Client: The target is a PPC domain-containing protein from an Oscillospiraceae bacterium, possibly just one domain of it.

Target sequence: MFTACGKMARVVSFKLAPGDDLEAGLIAVCERYQLQNGVILSAFGSLQNAIVKNVISIPTVKYNAGYGEPTELEGPIELLGASGVICHTDEGKILPHIHILLSDRNANGFGGHLCPGTKVQITVEGAIAEFEGINMRKLMDHERNILIFRPEQL

Starting minibinder: SLFDDEDSDDPYSTRNVVNQLADNVIKAAKKKGLDPKEVAAPDNKAFLEELFQELKKILPDQSDKWVRELAEAVLKEVRKQQ

This is the structural model for those sequences.
Amino acid sequence: MFTACGKMARVVSFKLAPGDDLEAGLIAVCERYQLQNGVILSAFGSLQNAIVKNVISIPTVKYNAGYGEPTELEGPIELLGASGVICHTDEGKILPHIHILLSDRNANGFGGHLCPGTKVQITVEGAIAEFEGINMRKLMDHERNILIFRPEQL
Amino acid sequence: SLFDDEDSDDPYSTRNVVNQLADNVIKAAKKKGLDPKEVAAPDNKAFLEELFQELKKILPDQSDKWVRELAEAVLKEVRKQQ
């Protein structure tokens, strides 16, 4: 278990425009204010499509699970919410980790890990909060050659 | 590629899946007294097909195209580690 305790600092309100890539748009919001440590408080609106990936059973790997083939959901689709953290590499690259909740015209619920290529239909509005006292790092695990999220106490 | 995912912050990541499947291939080859680099050679189409069929058995709900690309990524990782 890894924990860090801090405070909320700045909160950034945003509105994304038609055709914006959802993930890239949220990264651009963070880059505008150099917001490297934070959390998505709210993101909702309408999407042209959604590209998500989800955990599937993979019996031969350590946790018997991993991300499967990305799913593309045809729009228009409601974005009901986003849950995510704002992290960074030691080089200062902002790397969010975002899951989204969606509904279609029949009120069916969907969602998953947000992938590039998910585009805004009309708008996506919300807010991102910055942390104070918490370092939201993604660290290179050289044994596995992957980036690992670790909150660090400042 | 589909498996060069920058979002690799947990054990579920596509990169971690490829790494672990590559470890499985390496261990299996060594147990049989085979050179993992030769088993994973780009021109060894027979082994690629064998790995694809094994992965389809454990991932029956994933598309053939995606499972084949996963098998290719696994063998590329085997070559990189060896």
């Amino acid at each position: 278990m890894f924990t860090a305790c801090g405070k909320m600092a700045r909160v950034v309100s945003f509105k994304l425009a038609p055709g914006d890539d959802l993930e890239a748009g949220l990264i651009a919001v963070c880059e505008r204010y150099q917001l490297q440590n934070g959390v998505i408080l709210s993101a909702f609106g309408s999407l042209q499509n959604a590209i998500v990936k989800n955990v599937i059973s993979i019996p031969t790997v350590k946790y018997n699970a991993g991300y499967g083939e990305p799913t593309e959901l045809e729009g228009p689709i409601e974005l009901l919410g986003a849950s995510g953290v704002i992290c960074h590499t030691d080089e200062g690259k902002i790397l969010p980790h975002i899951h989204i909740l969606l509904s279609d015209r029949n009120a069916n619920g969907f969602g998953g890990h947000l992938c590039p290529g998910t585009k805004v239909q009309i708008t996506v509005e919300g807010a991102i909060a910055e942390f104070e006292g918490i370092n939201m790092r993604k660290l290179m695990d050289h044994e596995r050659n992957i980036l690992i999220f670790r909150p660090e106490q400042l | 590629s589909l498996f060069d995912d920058e979002d690799s912050d947990d054990p579920y990541s596509t990169r971690n899946v490829v790494n672990q499947l590559a470890d499985n291939v390496i261990k299996a080859a060594k147990k049989k007294g085979l050179d993992p680099k030769e088993v994973a050679a780009p021109d060894n189409k027979a082994f690629l097909e064998e790995l694809f069929q094994e992965l389809k058995k454990i991932l029956p709900d994933q598309s053939d195209k995606w499972v084949r690309e996963l098998a290719e990524a696994v063998l590329k990782e085997v070559r990189k580690q060896q």

Where is the site?

Consultant: The binder's N-terminal loop and first helix lie against target residues 55–69 and 144–146, also reaching H97 and K138. Binder residues 58–66 meet the first stretch too. All structures and outcomes here are computed, not measured. Each step is compared with the parent, the best design so far.

Client: In helix 1, N19 hydrogen-bonds to the target's R144 backbone, while Q20 touches target V61 and bonds to the K62 backbone. Assume N19Y and Q20D are introduced. Is binding predicted to drop?

Consultant: No, it's predicted to rise, and both mutations carry forward. D20 keeps the backbone bond and adds a salt bridge to target R144. Y19 has no steady contact yet, so the charge pairing is the likelier cause.

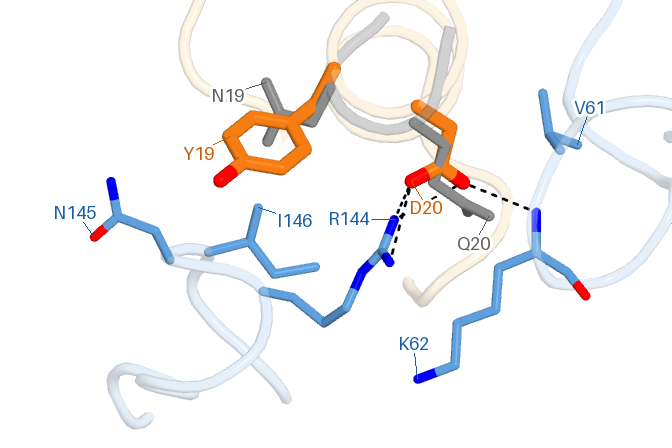
Q20D and N19Y by target V61, K62 and R144, with old side chains gray, new ones orange and target residues blue. Only one of the repeated predictions is pictured each time, with dashes for its possible hydrogen bonds; the description keeps to bonds found in a majority of the models.

Client: Loop residues E6 and P11 graze target L147 and rest on Y63, respectively; helix residue R15 lies against I146. Are E6P, P11L and R15V worth it?

Consultant: Probably, yes. A gain in binding is predicted, so all three stay. P6 settles on target M140 and N145, L11 still meets Y63, and V15 covers N145 and I146. Nonpolar side chains plausibly suit this largely hydrophobic patch better than charged ones.

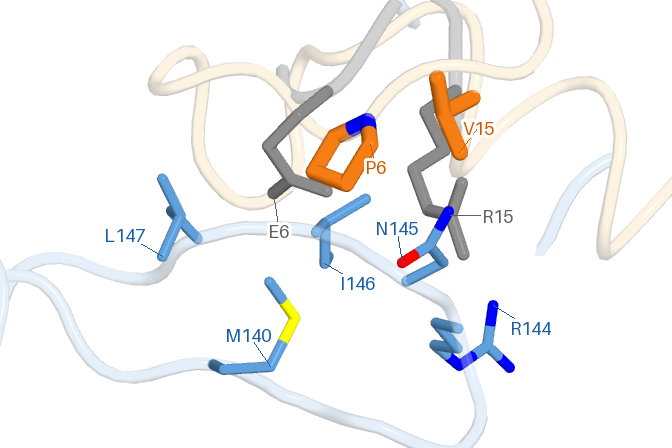
R15V and E6P near target M140, N145, I146 and L147.

Client: Loop residue D9 now pairs with target K53, bonds to H113 and touches Y67; Q81 in helix 4 has no steady contact. Would you expect D9S with Q81R to help?

Consultant: Yes, they should, and this becomes the parent. S9 hydrogen-bonds to target K53, binder D7 takes over the salt bridge, and binder S8 bonds to P96 and H97. R81 stays unengaged, suggesting the benefit comes from a reseated loop.

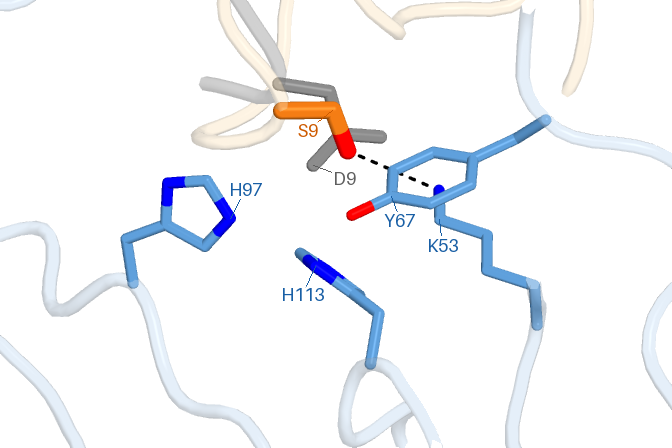
D9S among target K53, Y67, H97 and H113.

Client: In helix 1, T14 touches target Y67, V15 covers N145 and I146, and N24 bonds to the T60 backbone. With T14I, V15Y and N24H, is predicted binding stronger or weaker?

Consultant: Much weaker, so the parent stands. I14 and Y15 only skim their partners, and H24 loses the bond. The larger side chains may fit this helix face poorly.

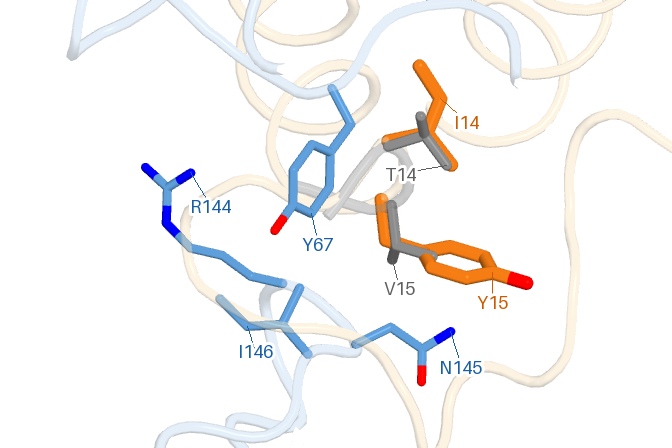
V15Y and T14I beside target Y67, R144, N145 and I146.

Client: Binder I58 in helix 3 rests on target P59 and T60, and binder L59 on the target's I58. Is binding lost with I58V and L59Y?

Consultant: Yes, predicted binding declines sharply, and neither is kept. The shorter V58 loses steady contact. Y59 reaches target I56 as well as I58, which apparently cannot compensate.

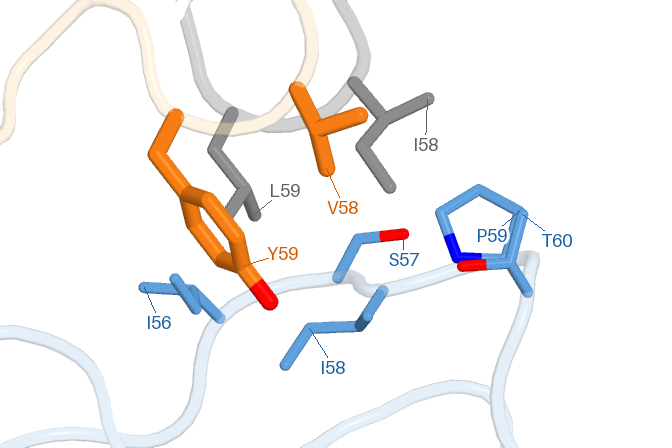
I58V and L59Y facing target I56, I58, P59 and T60.

Client: Y19 in the parent now bonds to target E143 and lies against R144, D20's salt-bridge partner. Loop residue Q62 touches target I56 and bonds to the E69 backbone. How would Y19W, D20R and Q62A fare?

Consultant: Likely far worse than the parent, which stays. W19 keeps similar contacts, but R20 puts positive charge beside target K62 and R144, and A62 hardly reaches E69. Repulsion is a plausible contributor.

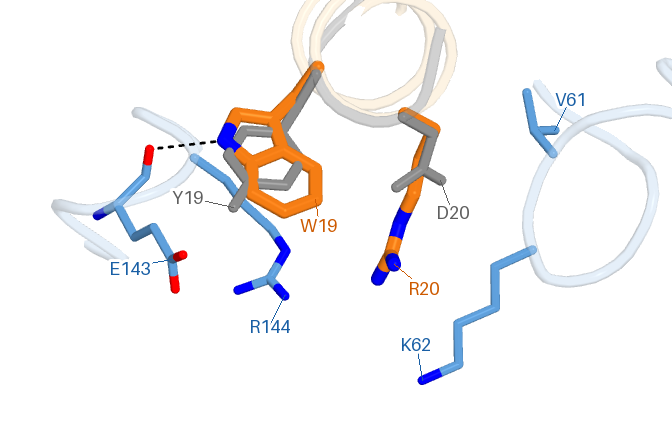
D20R and Y19W near target V61, K62, E143 and R144.

Client: Loop residue S8 hydrogen-bonds to target P96, H97 and K138; helix residue L21 leans on V61. With S8E and L21W, is binding predicted to drop?

Consultant: Yes, steeply, so both are discarded. E8 trades those bonds for a salt bridge to target K53, and W21 moves to T60. Glutamate may not fit where serine tucks in.

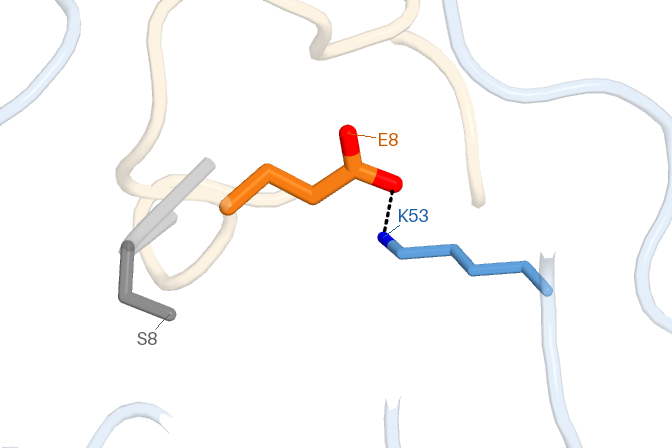
S8E near target K53, with the old binder laid onto the new pose.

Client: P6 sits on target M140, N145 and L147, helix residue N16 bonds to R144 and touches I146, and L59 meets target I58. Worth trying P6D, N16F and L59P?

Consultant: Probably not; a large fall in binding is predicted, leaving the parent unchanged. D6 leaves its patch for target K53, which binder D7 releases. F16 touches R144 without the hydrogen bond, and P59 makes only glancing contact. Any of these could contribute.

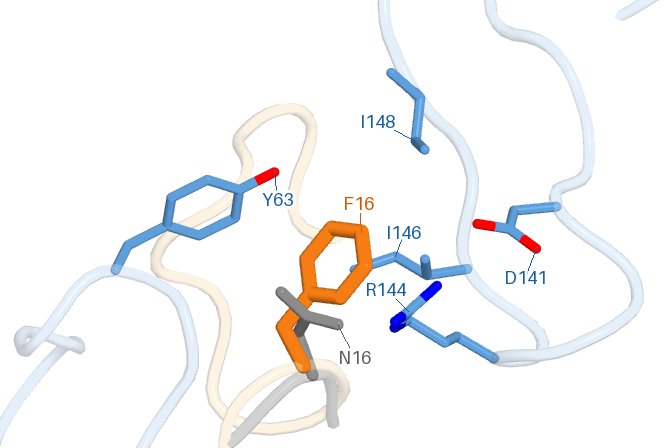
N16F beside target Y63, R144, I146 and I148.

Client: Alongside P6's packing and S8's bonds, loop residue D10 touches target I148 and bonds to the F149 backbone. Would you expect P6Q, S8A and D10Y to help?

Consultant: No, they should hinder engagement badly, and none is kept. The binder shifts, Q6 and A8 have no steady contacts, and Y10 merely brushes target K53 and H113. The loop seems to lose several anchors at once.

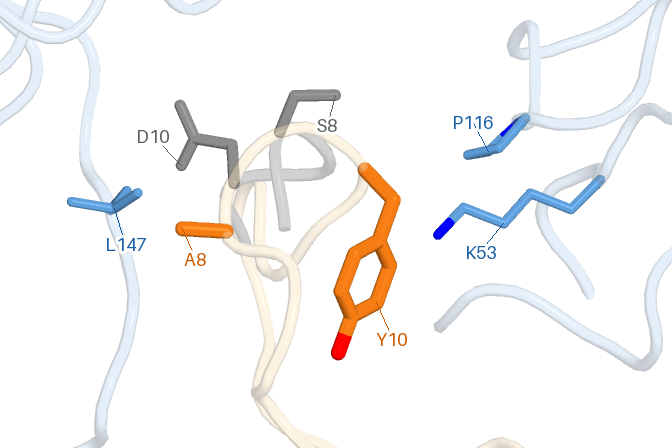
D10Y and S8A near target K53, P116 and L147, with the old binder laid onto the new pose.

Client: Take P6V, D10E and L59F, where the old residues meet the target's M140 patch, I148 and F149, and I58, respectively. Stronger or weaker?

Consultant: Much weaker in the prediction, so the parent remains. E10 keeps its contacts and F59 adds target I56, but V6 holds only L147. Proline's rigid ring may help position the loop, though its effect isn't isolated.

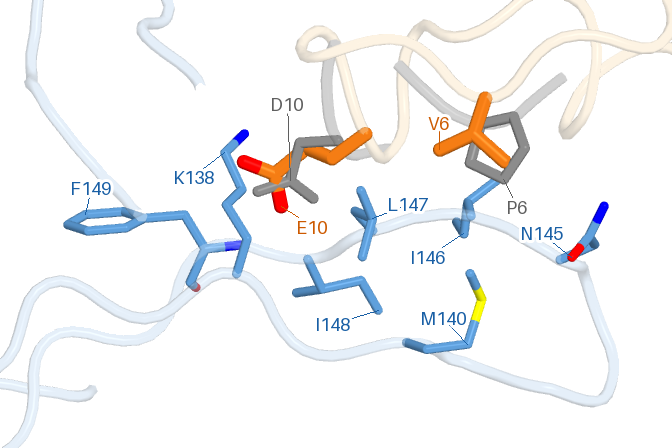
D10E and P6V along target M140, N145, L147, I148 and F149.

Client: D10 bonds to target F149, L11 spans Y63 and I148, and L21 touches V61. Is binding lost with D10L, L11V and L21F?

Consultant: Yes, a large decline is predicted, and all are dropped. L10, whose side chain cannot hydrogen-bond, moves to target Y67 and H97, while V11 loses I148. F21 adds target I58, apparently too little to offset the loop's losses.

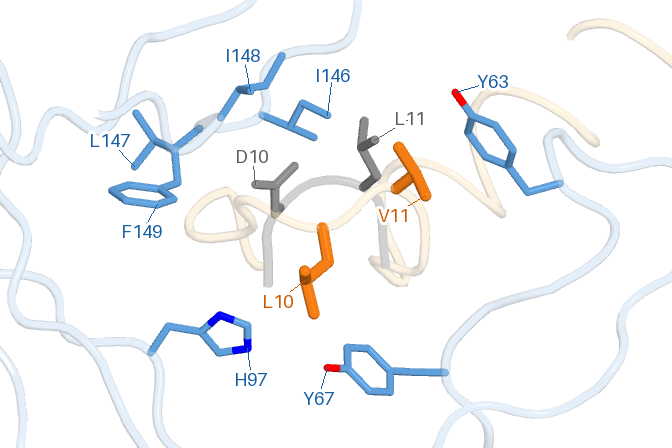
D10L and L11V among target Y63, Y67, H97, I148 and F149.

Client: D20 pairs with target R144, and L21 rests on V61. How would a binder carrying D20Q and L21M compare?

Consultant: Likely worse than the parent, so neither stays. Both still touch target V61, and Q20 retains the K62 backbone bond, but the salt bridge goes. That supports a role for negative charge here, although M21 may contribute.

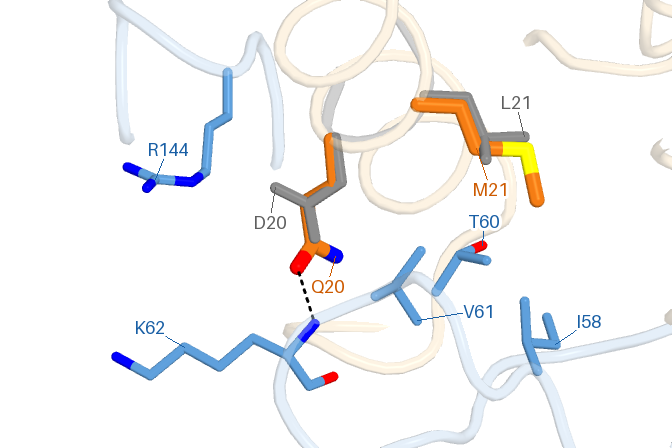
D20Q and L21M beside target V61, K62 and R144.

Client: Y19 engages target E143 and R144; Q62 engages I56 and E69. Assume Y19L and Q62S. Is binding predicted to drop?

Consultant: Yes, by a lot, and the parent holds. L19 touches R144 but loses E143, and S62 scarcely reaches either partner. Both probably lack the necessary reach.

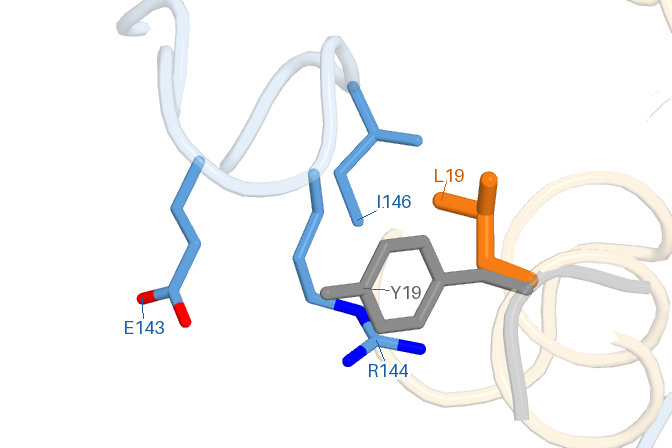
Y19L near target E143, R144 and I146.

Client: L11 spans target Y63 and I148, and N16 contacts R144 and I146. Are L11F and N16W worth it?

Consultant: Probably not; predicted binding falls heavily, so both are rejected. W16 makes broad contact, including bonds to the target's K62 and A65 backbones, but the binder shifts and F11 only grazes N145. The added bulk may push it out of place.

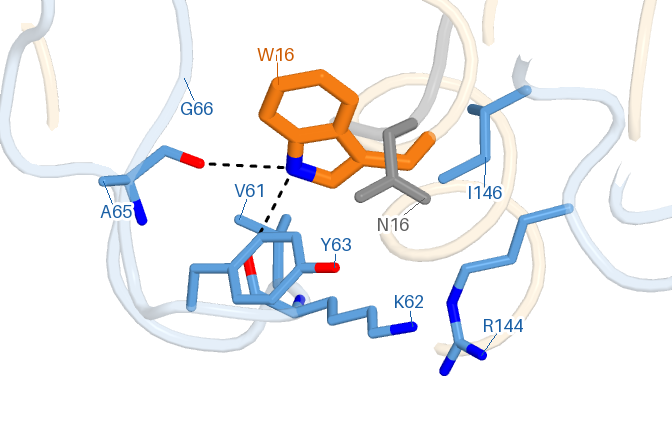
N16W among target K62, Y63, A65, G66, R144 and I146.

Client: Would you expect L11G and Y19N to help, replacing the leucine on target Y63 and I148 and the tyrosine on E143 and R144?

Consultant: No, they should greatly hinder engagement; the parent stays. G11 has almost no contact, and N19 bonds only to the R144 backbone. Lost packing and a floppier loop are plausible causes.

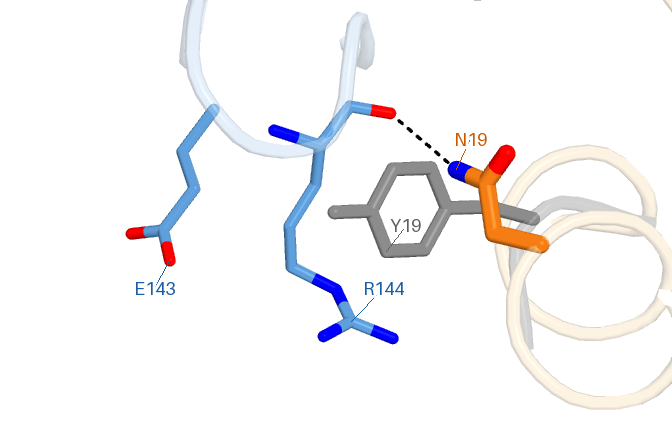
Y19N beside target E143 and R144.

Client: S8 bonds around target H97. Loop residue Y12 lies on V55 and Y67, pairing backbone to backbone with the latter. With S8Q and Y12V, stronger or weaker?

Consultant: Predicted to be much weaker, so neither is retained. Q8 loses serine's bonds, and V12 keeps the backbone pairing but loses V55. Position 8 again seems intolerant of a longer side chain.

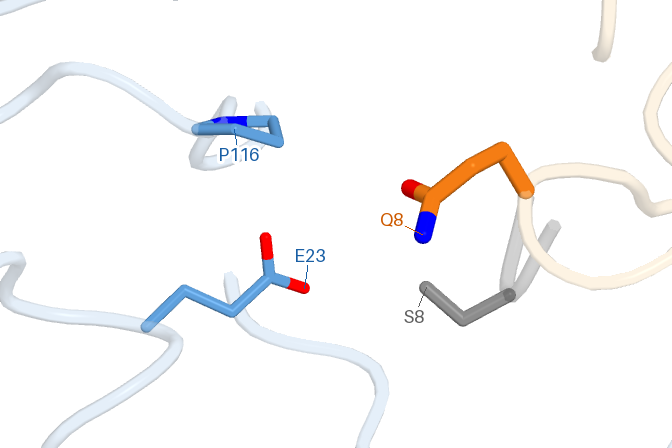
S8Q near target E23 and P116, with the old binder laid onto the new pose.

Client: Loop residue D7 pairs with target K53, and Y19 bonds to E143. Is binding lost with D7S and Y19A?

Consultant: Yes, a steep decline is predicted, and the parent is unchanged. S7 cannot form the salt bridge, and A19 touches only R144. Binder D23 picks up a bridge to R144, seemingly without making up the loss.

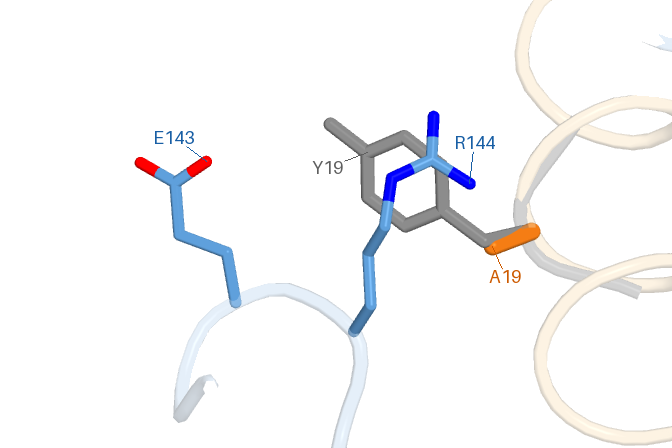
Y19A beside target E143 and R144.

Client: Y12 lies on target V55 and Y67, and Y19 on E143 and R144. How would Y12F with Y19V fare?

Consultant: Likely far worse, so both are set aside. F12 keeps its contacts and adds target A65 and G66, while V19 loses E143, making it the likelier culprit. Binder D4 and P6 also lose contacts, as in many other steps; the local changes don't explain that.

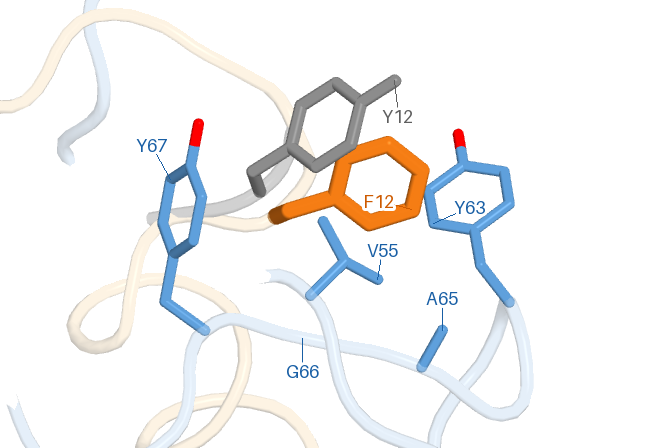
Y12F among target V55, A65, G66 and Y67.

Client: Which design is best overall, and what does this target want?

Consultant: The parent from step three, carrying E6P, D9S, P11L, R15V, N19Y, Q20D and Q81R. Its predicted binding is far better than the start's, with a confidently modelled interface.

Final sequence: SLFDDPDSSDLYSTVNVVYDLADNVIKAAKKKGLDPKEVAAPDNKAFLEELFQELKKILPDQSDKWVRELAEAVLKEVRKRQ

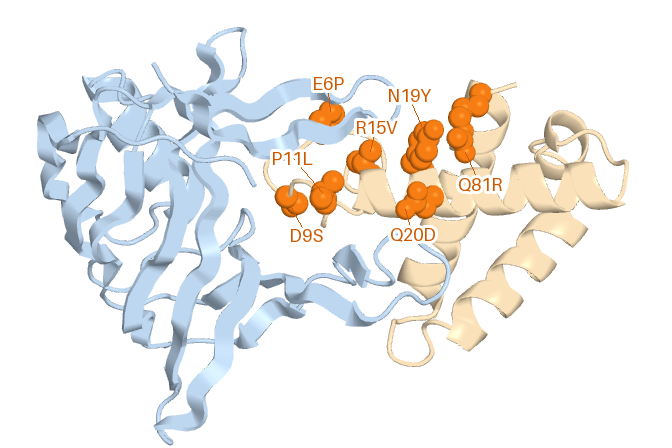
The final complex, target pale blue and binder pale orange, with side chains that differ from the start as orange spheres.

Consultant: Mutations always come in groups here, so individual preferences are inferences. In the binder's loop, the predictions favor proline at 6 on target M140 and L147, aspartate at 7 for K53, small serines at 8 and 9, and aspartate at 10 by F149. Leucine at 11 covers target Y63 and I148, and tyrosine at 12 covers V55 and Y67.

In helix 1, they favor compact T14 and V15, with N16, Y19 and acidic D20 gathered around target R144, and L21 and N24 against target V61 and T60. Binder I58, L59 and Q62 supply further contacts with target residues 56–60 and E69.

They disfavor positive charge at binder position 20, aromatic bulk at 15, 16 and 21, longer side chains at 8, and shorter ones at 11, 19, 58 and 62.